A phenylalanine on one of the target's helices stood out at this site, with side chains from both helices of a 64-residue minibinder gathered around it. The target was a MarR family winged helix-turn-helix transcriptional regulator from Sphingomonas sp., possibly a single domain of it. Every structure and binding effect described here was computed, not measured.

Target sequence: MTAPAPAETPAMEAADYRGLADFRYHVRRFFAFSEETTKKAGVAPAQYQAMLAIRAHDEARPMSVSVLADRLFIKLNSAVELAQRLETAGMVERKRSSRDHRRIELALTALGALMIEQLAALHLDEHRRGLAELARIVSELGMF

Starting binder: MSASERRRARLLELKQTLIDESDAALAEIERNAGQMSEAEYELAVRQVYEMFSAWSEVIDRALQ

That phenylalanine, Phe23, belonged to a hydrophobic stretch of the target with Val27, Phe30 and Phe31. The binder's first helix ran along it, from the target's terminal loops to Phe31, and the second reached across to the region around Leu72 and Arg85. Each variant was made from the running best and compared with it.

When arginine 6 to tyrosine was introduced, the prediction was tighter binding. Near the start of the binder's first helix, the arginine had touched the target's Pro10 and hydrogen-bonded to the backbone of Phe144. The tyrosine instead lay against the target's Met12, Asp16 and Gly142, with hydrogen bonds to Asp16 and the Glu13 backbone. A ring tipped with a hydroxyl probably suited this partly polar surface, enough to offset the loss of the salt bridge between binder Arg10 and target Asp16. This variant became the running best.

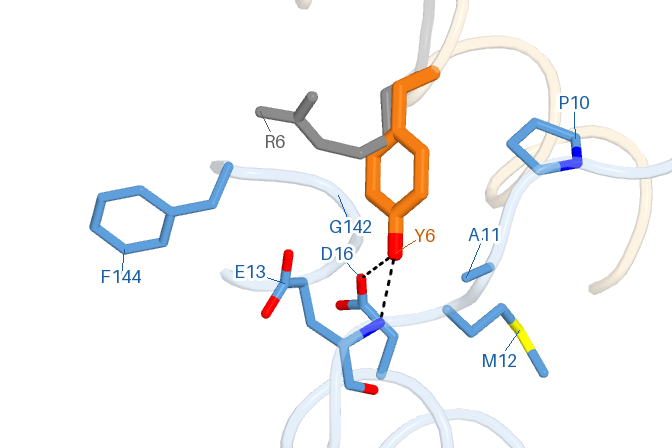
Arginine 6 to tyrosine, with the old side chain in gray, the new one in orange and target residues including Pro10, Met12, Glu13 and Asp16 in blue. Throughout, dashed lines are the polar contacts of just the one model drawn; the text goes by what most predictions agree on, which may be fewer bonds.

Introducing glutamate 40 to phenylalanine sharply decreased the binder's predicted affinity. The glutamate, on the second helix, had formed a salt bridge with the target's Arg85. The ring found the target's Ala44, Gln47 and Leu82, but this packing apparently could not replace the charge pair.

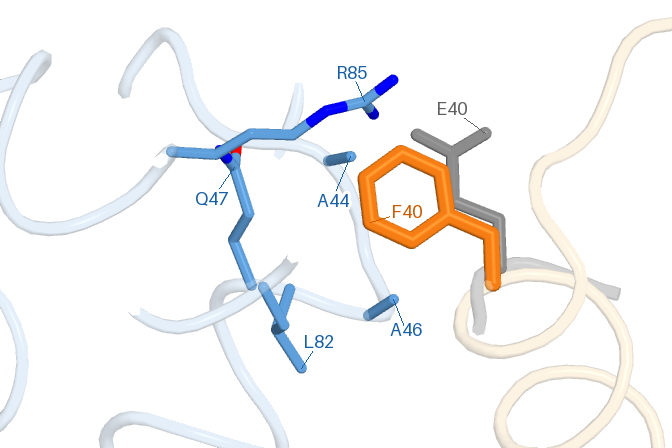
Glutamate 40 to phenylalanine, with target Ala44, Gln47, Leu82 and Arg85.

Arginine 10 to valine left the design a much weaker binder in the model. From the first helix, the arginine had stretched across the target's Met12, Asp16, Leu141 and Gly142, whereas the short valine reached only Leu141. Binder Tyr6 also lost several of its new contacts, suggesting that the two positions worked together.

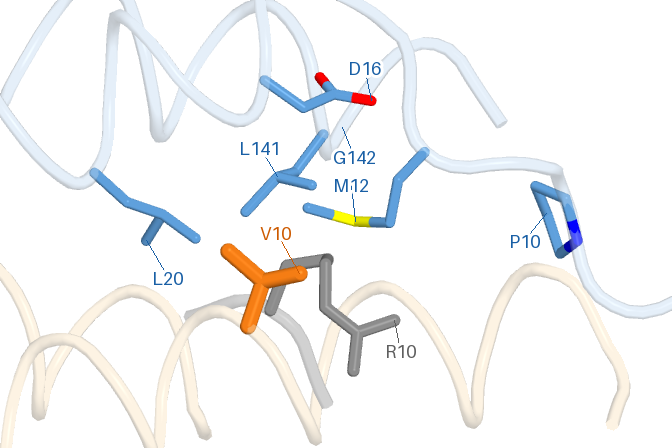
Arginine 10 to valine, with target Met12, Asp16, Leu141 and Gly142.

For methionine 1 to lysine together with leucine 43 to glycine, the computed outcome against the running best was a large loss. The methionine at the binder's tip had touched the target's Pro10, and the leucine on the second helix had nestled among the target's Ala46, Gln49, Leu72 and Ile74. The variant could not be placed on the target with confidence, so its contacts were unknown. Glycine removes side-chain packing and tends to destabilize helices, a plausible cause, though neither swap was tested alone.

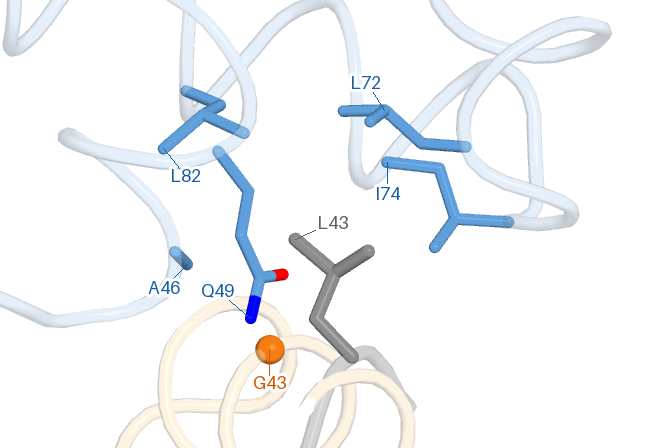
Leucine 43 to glycine, with target Ala46, Gln49, Leu72 and Ile74.

With glutamate 13 to leucine and glutamate 21 to methionine, both on the first helix, the model showed much looser binding. Binder position 13 still touched the target's Leu20. Position 21 kept its packing against the target's Arg24, Val27 and Arg28 but lost its salt bridges to the arginines. Binder Tyr6 also slipped from the target's Met12, Glu13 and Asp16, so the loss could not be assigned to the missing bridges alone.

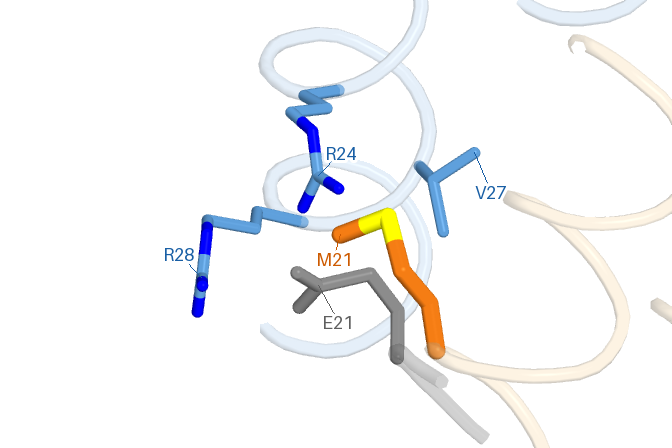
Glutamate 21 to methionine, with target Arg24, Val27 and Arg28.

Swapping arginine 10 to lysine greatly reduced the expected affinity. The lysine preserved the positive charge and still met the target's Met12 and Leu141, but missed Asp16 and Gly142, and binder Arg7 lost Gly142 as well. Charge alone was evidently insufficient, and the reach and flat guanidinium group of arginine may have been what fitted here.

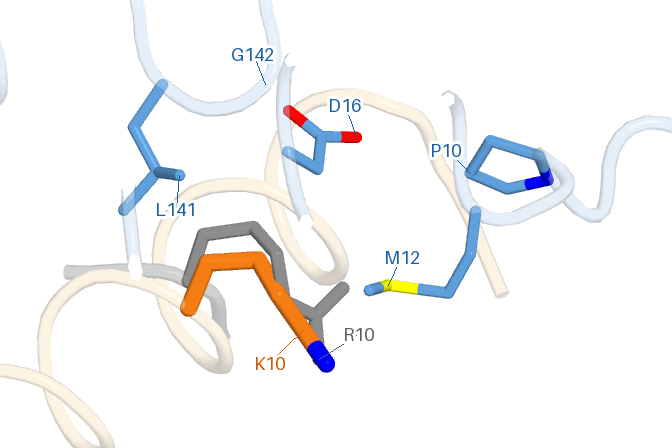
Arginine 10 to lysine, with target Met12, Asp16, Leu141 and Gly142.

Leucine 11 to lysine made for a far weaker predicted binder. The leucine, on the first helix, had rested on the target's Val138, while the lysine held no stable contact. A charged group was probably a poor partner for that hydrophobic spot, and binder Tyr6 again came away from the target's Met12, Glu13 and Asp16.

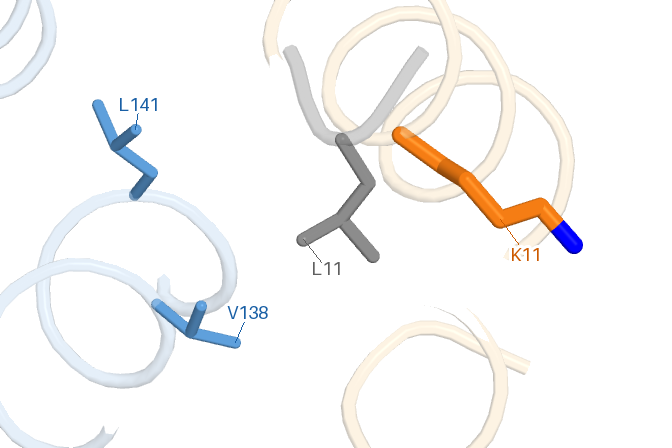
Leucine 11 to lysine, with target Val138 and Leu141.

The modelled outcome of glutamate 13 to lysine was a heavy loss against the running best. Both side chains touched the target's Leu20, so the direct contact explained little. As in the variant with leucine here, binder Arg10 regained its salt bridge to target Asp16 while Tyr6 lost packing there. The binder's glutamate may have helped hold these neighbors in a favorable arrangement.

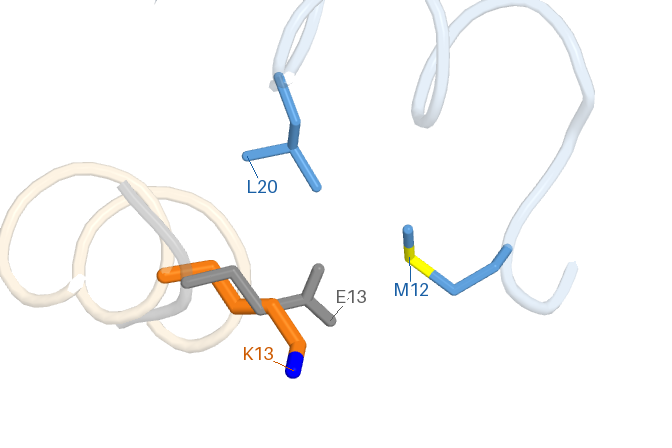
Glutamate 13 to lysine, with target Met12 and Leu20.

When glutamate 21 to alanine was paired with serine 22 to aspartate, binding was predicted to be far looser. The alanine gave up both packing and salt bridges with the target's Arg24 and Arg28, and only grazed Val27. Next along the first helix, the serine had brushed the target's Phe31, and the aspartate found no lasting partner. Either lost bulk at 21 or a new charge near the hydrophobic stretch could have contributed.

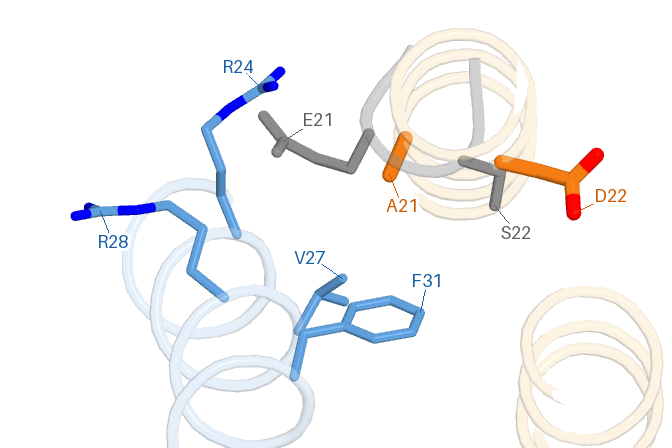
Glutamate 21 to alanine and serine 22 to aspartate, with target Arg24, Val27, Arg28 and Phe31.

Introducing glutamate 21 to phenylalanine lowered the computed affinity. The ring covered the target's Arg24, Val27 and Arg28 and reached Phe31, but formed no salt bridges, and binder Leu14 lost touch with target Ile137. The bulky ring may have nudged the helix out of place despite its added contact.

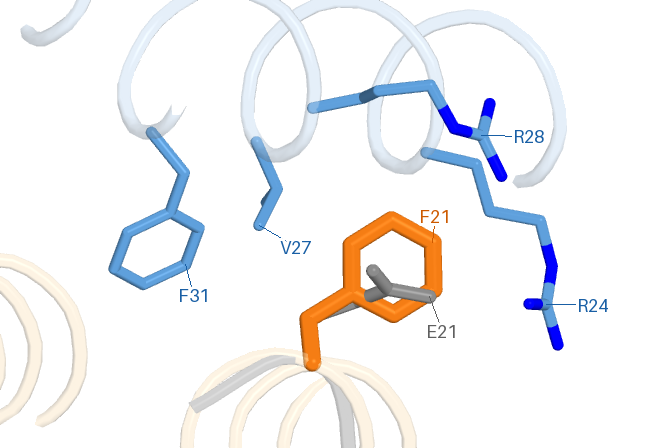
Glutamate 21 to phenylalanine, with target Arg24, Val27, Arg28 and Phe31.

Alanine 25 to lysine with glutamate 42 to glutamine left the design a stronger binder in the prediction. On the first helix, the lysine touched the target's Phe31, as the alanine had. On the second, the glutamine stayed against the target's Ile74 but lost the hydrogen bond to Ser78. These contacts did not explain the gain, and neither swap could be credited separately. Both were carried forward with Tyr6 as the new running best.

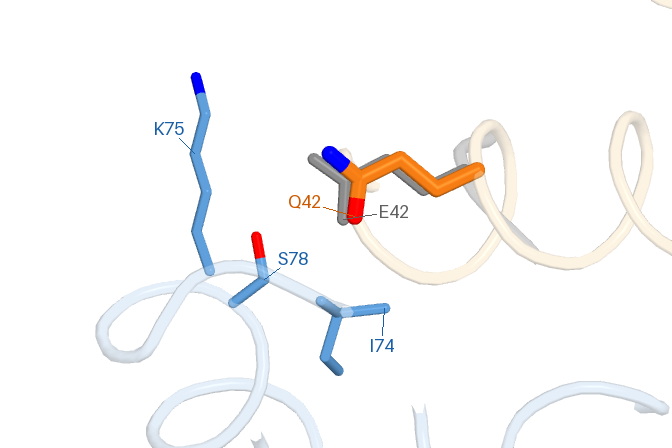
Glutamate 42 to glutamine, with target Ile74, Lys75 and Ser78.

For arginine 46 to phenylalanine plus valine 58 to threonine, both on the second helix, the predicted outcome was a loss. The arginine had hydrogen-bonded to the backbone of the target's Leu72 and leaned on Phe73, whereas the phenylalanine, unable to donate that bond, made no consistent contact. The threonine still met the target's Leu134, though with a more polar side chain. Either change might have been responsible.

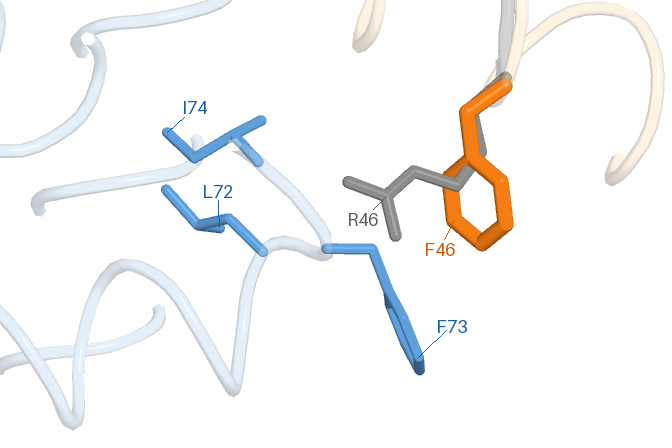
Arginine 46 to phenylalanine, with target Leu72, Phe73 and Ile74.

With leucine 11 to phenylalanine and valine 58 to threonine introduced together, the model gave looser binding. The ring kept the target's Val138 and added Leu141, and the threonine remained on the target's Leu134, so lost contacts offered no explanation. The threonine was common to this variant and the previous one, hinting that a hydroxyl was unwelcome beside Leu134, but it was never tested alone.

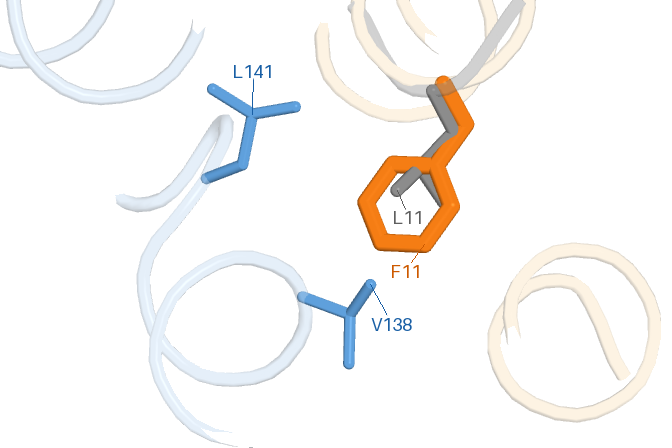
Leucine 11 to phenylalanine, with target Val138 and Leu141.

Reverting tyrosine 6 to arginine and lysine 25 to alanine decreased the predicted affinity. The arginine touched the target's Pro10 and Phe144, giving up the tyrosine's hydrogen bonds and its packing on Met12, Asp16 and Gly142. The alanine still met the target's Phe31, and binder Arg10 recovered its salt bridge with target Asp16. The result agreed with the earlier gain from tyrosine alone, but left the lysine's share unresolved.

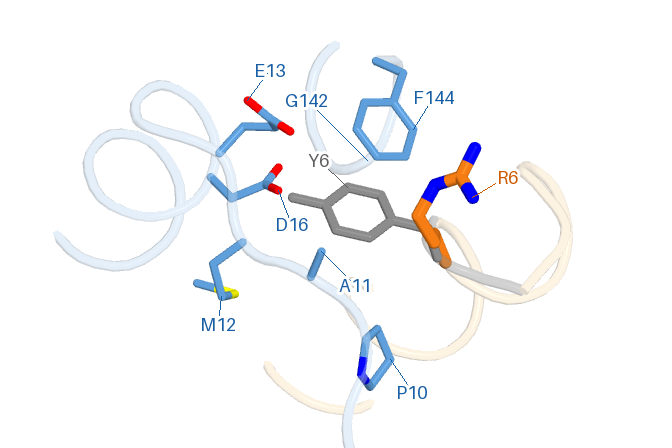
Tyrosine 6 to arginine, with target Pro10, Met12, Glu13, Asp16 and Phe144.

Methionine 51 to phenylalanine left the design about as good a binder in the model. Both side chains reached from the second helix to the target's Val27, Phe30 and Phe31, although with the ring in place binder Trp55 lost contact with Phe30. This patch seemed to accept either large hydrophobic residue, and the methionine was kept.

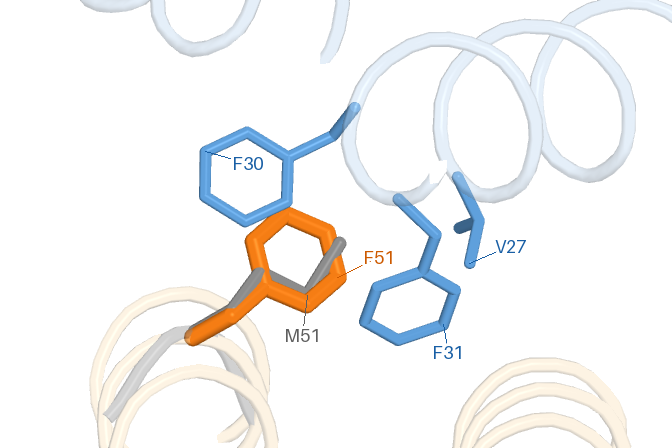
Methionine 51 to phenylalanine, with target Val27, Phe30 and Phe31.

The computed outcome for arginine 10 to tryptophan, set against the running best, was a large loss. The indole touched the target's Asp16, Leu20 and Leu141 but let go of Met12 and Gly142, and binder Tyr6 lost its packing on Met12 and Asp16 and its bond to the target's Glu13. Taken with valine and lysine, this suggested that the position needed arginine's particular shape and polarity.

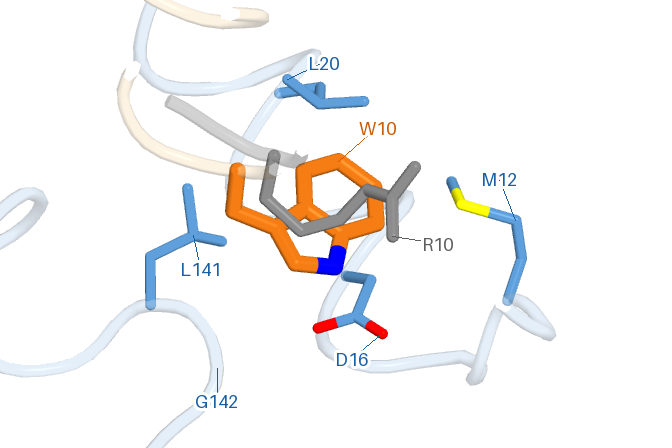
Arginine 10 to tryptophan, with target Met12, Asp16, Leu20, Leu141 and Gly142.

When glutamate 21 to leucine was introduced, predicted binding held roughly steady. The leucine packed against the target's Arg24 and Val27, without reaching Arg28 or forming either salt bridge. Those bridges therefore looked dispensable, at least with binder Lys25 and Gln42 present, perhaps because a medium-sized hydrophobic side chain compensated through packing. The glutamate stayed in the running best.

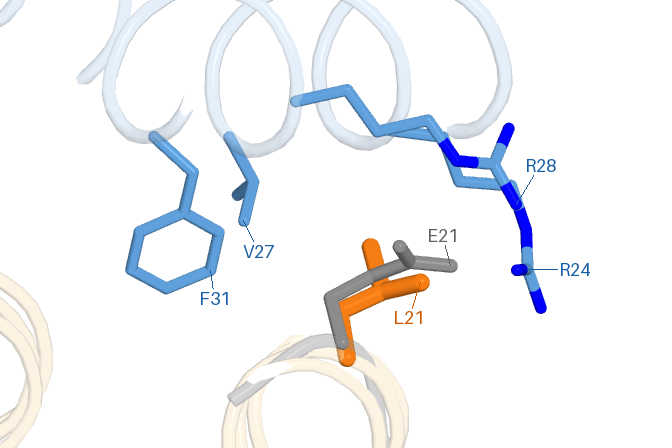
Glutamate 21 to leucine, with target Arg24, Val27 and Arg28.

Introducing tyrosine 6 to tryptophan with arginine 7 to leucine steeply decreased the modelled affinity. The tryptophan lay against the target's Pro10, Met12, Asp16 and Phe144 but made neither of the tyrosine's hydrogen bonds. The leucine touched the target's Leu141 and Gly142, losing the arginine's bonds to the backbones of Val138 and Leu141. Packing apparently could not stand in for hydrogen bonding here, though the two swaps were not separated.

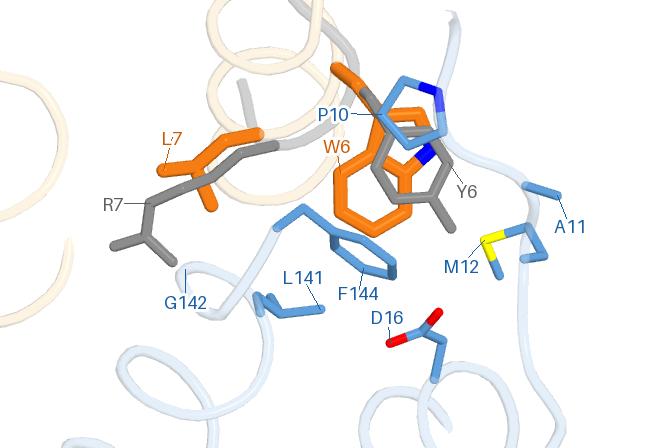
Tyrosine 6 to tryptophan and arginine 7 to leucine, with target Met12, Asp16, Leu141, Gly142 and Phe144.

The overall best design carried arginine 6 to tyrosine, alanine 25 to lysine and glutamate 42 to glutamine. It was predicted to bind far better than the start, with a confidently modelled interface.

Final binder: MSASEYRRARLLELKQTLIDESDAKLAEIERNAGQMSEAEYQLAVRQVYEMFSAWSEVIDRALQ

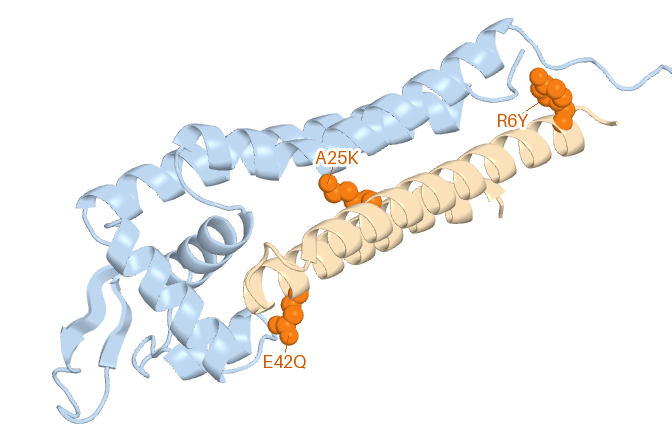
The whole final complex, with the target in pale blue, the binder in pale orange and the side chains that differ from the start as orange spheres.

The predictions favored a hydrophobic core flanked by specific polar contacts. Binder Leu14, Leu18, Trp55 and Ile59 surrounded the target's Phe23, though none was varied. Methionine or phenylalanine at binder position 51 covered the target's Val27, Phe30 and Phe31, and leucine at 11 suited the target's Val138. By the target's terminal loops, the models preferred tyrosine at 6, arginine at 10 and glutamate at 13, and on the second helix they preferred glutamate at 40 opposite the target's Arg85. Position 21 accepted glutamate or leucine. Evidence from paired swaps alone also supported the binder's backbone-bonding Arg7 and Arg46, hydrophobic Leu43 and Val58, and Lys25 with Gln42.

The predictions argued against replacing binder Arg10, even with lysine, against a positive charge at 11 or 13, and against phenylalanine at 21 or 40. Extra hydrophobic contact did not by itself improve modelled binding, and every variant that pulled Tyr6 away from the target's Asp16 fared worse.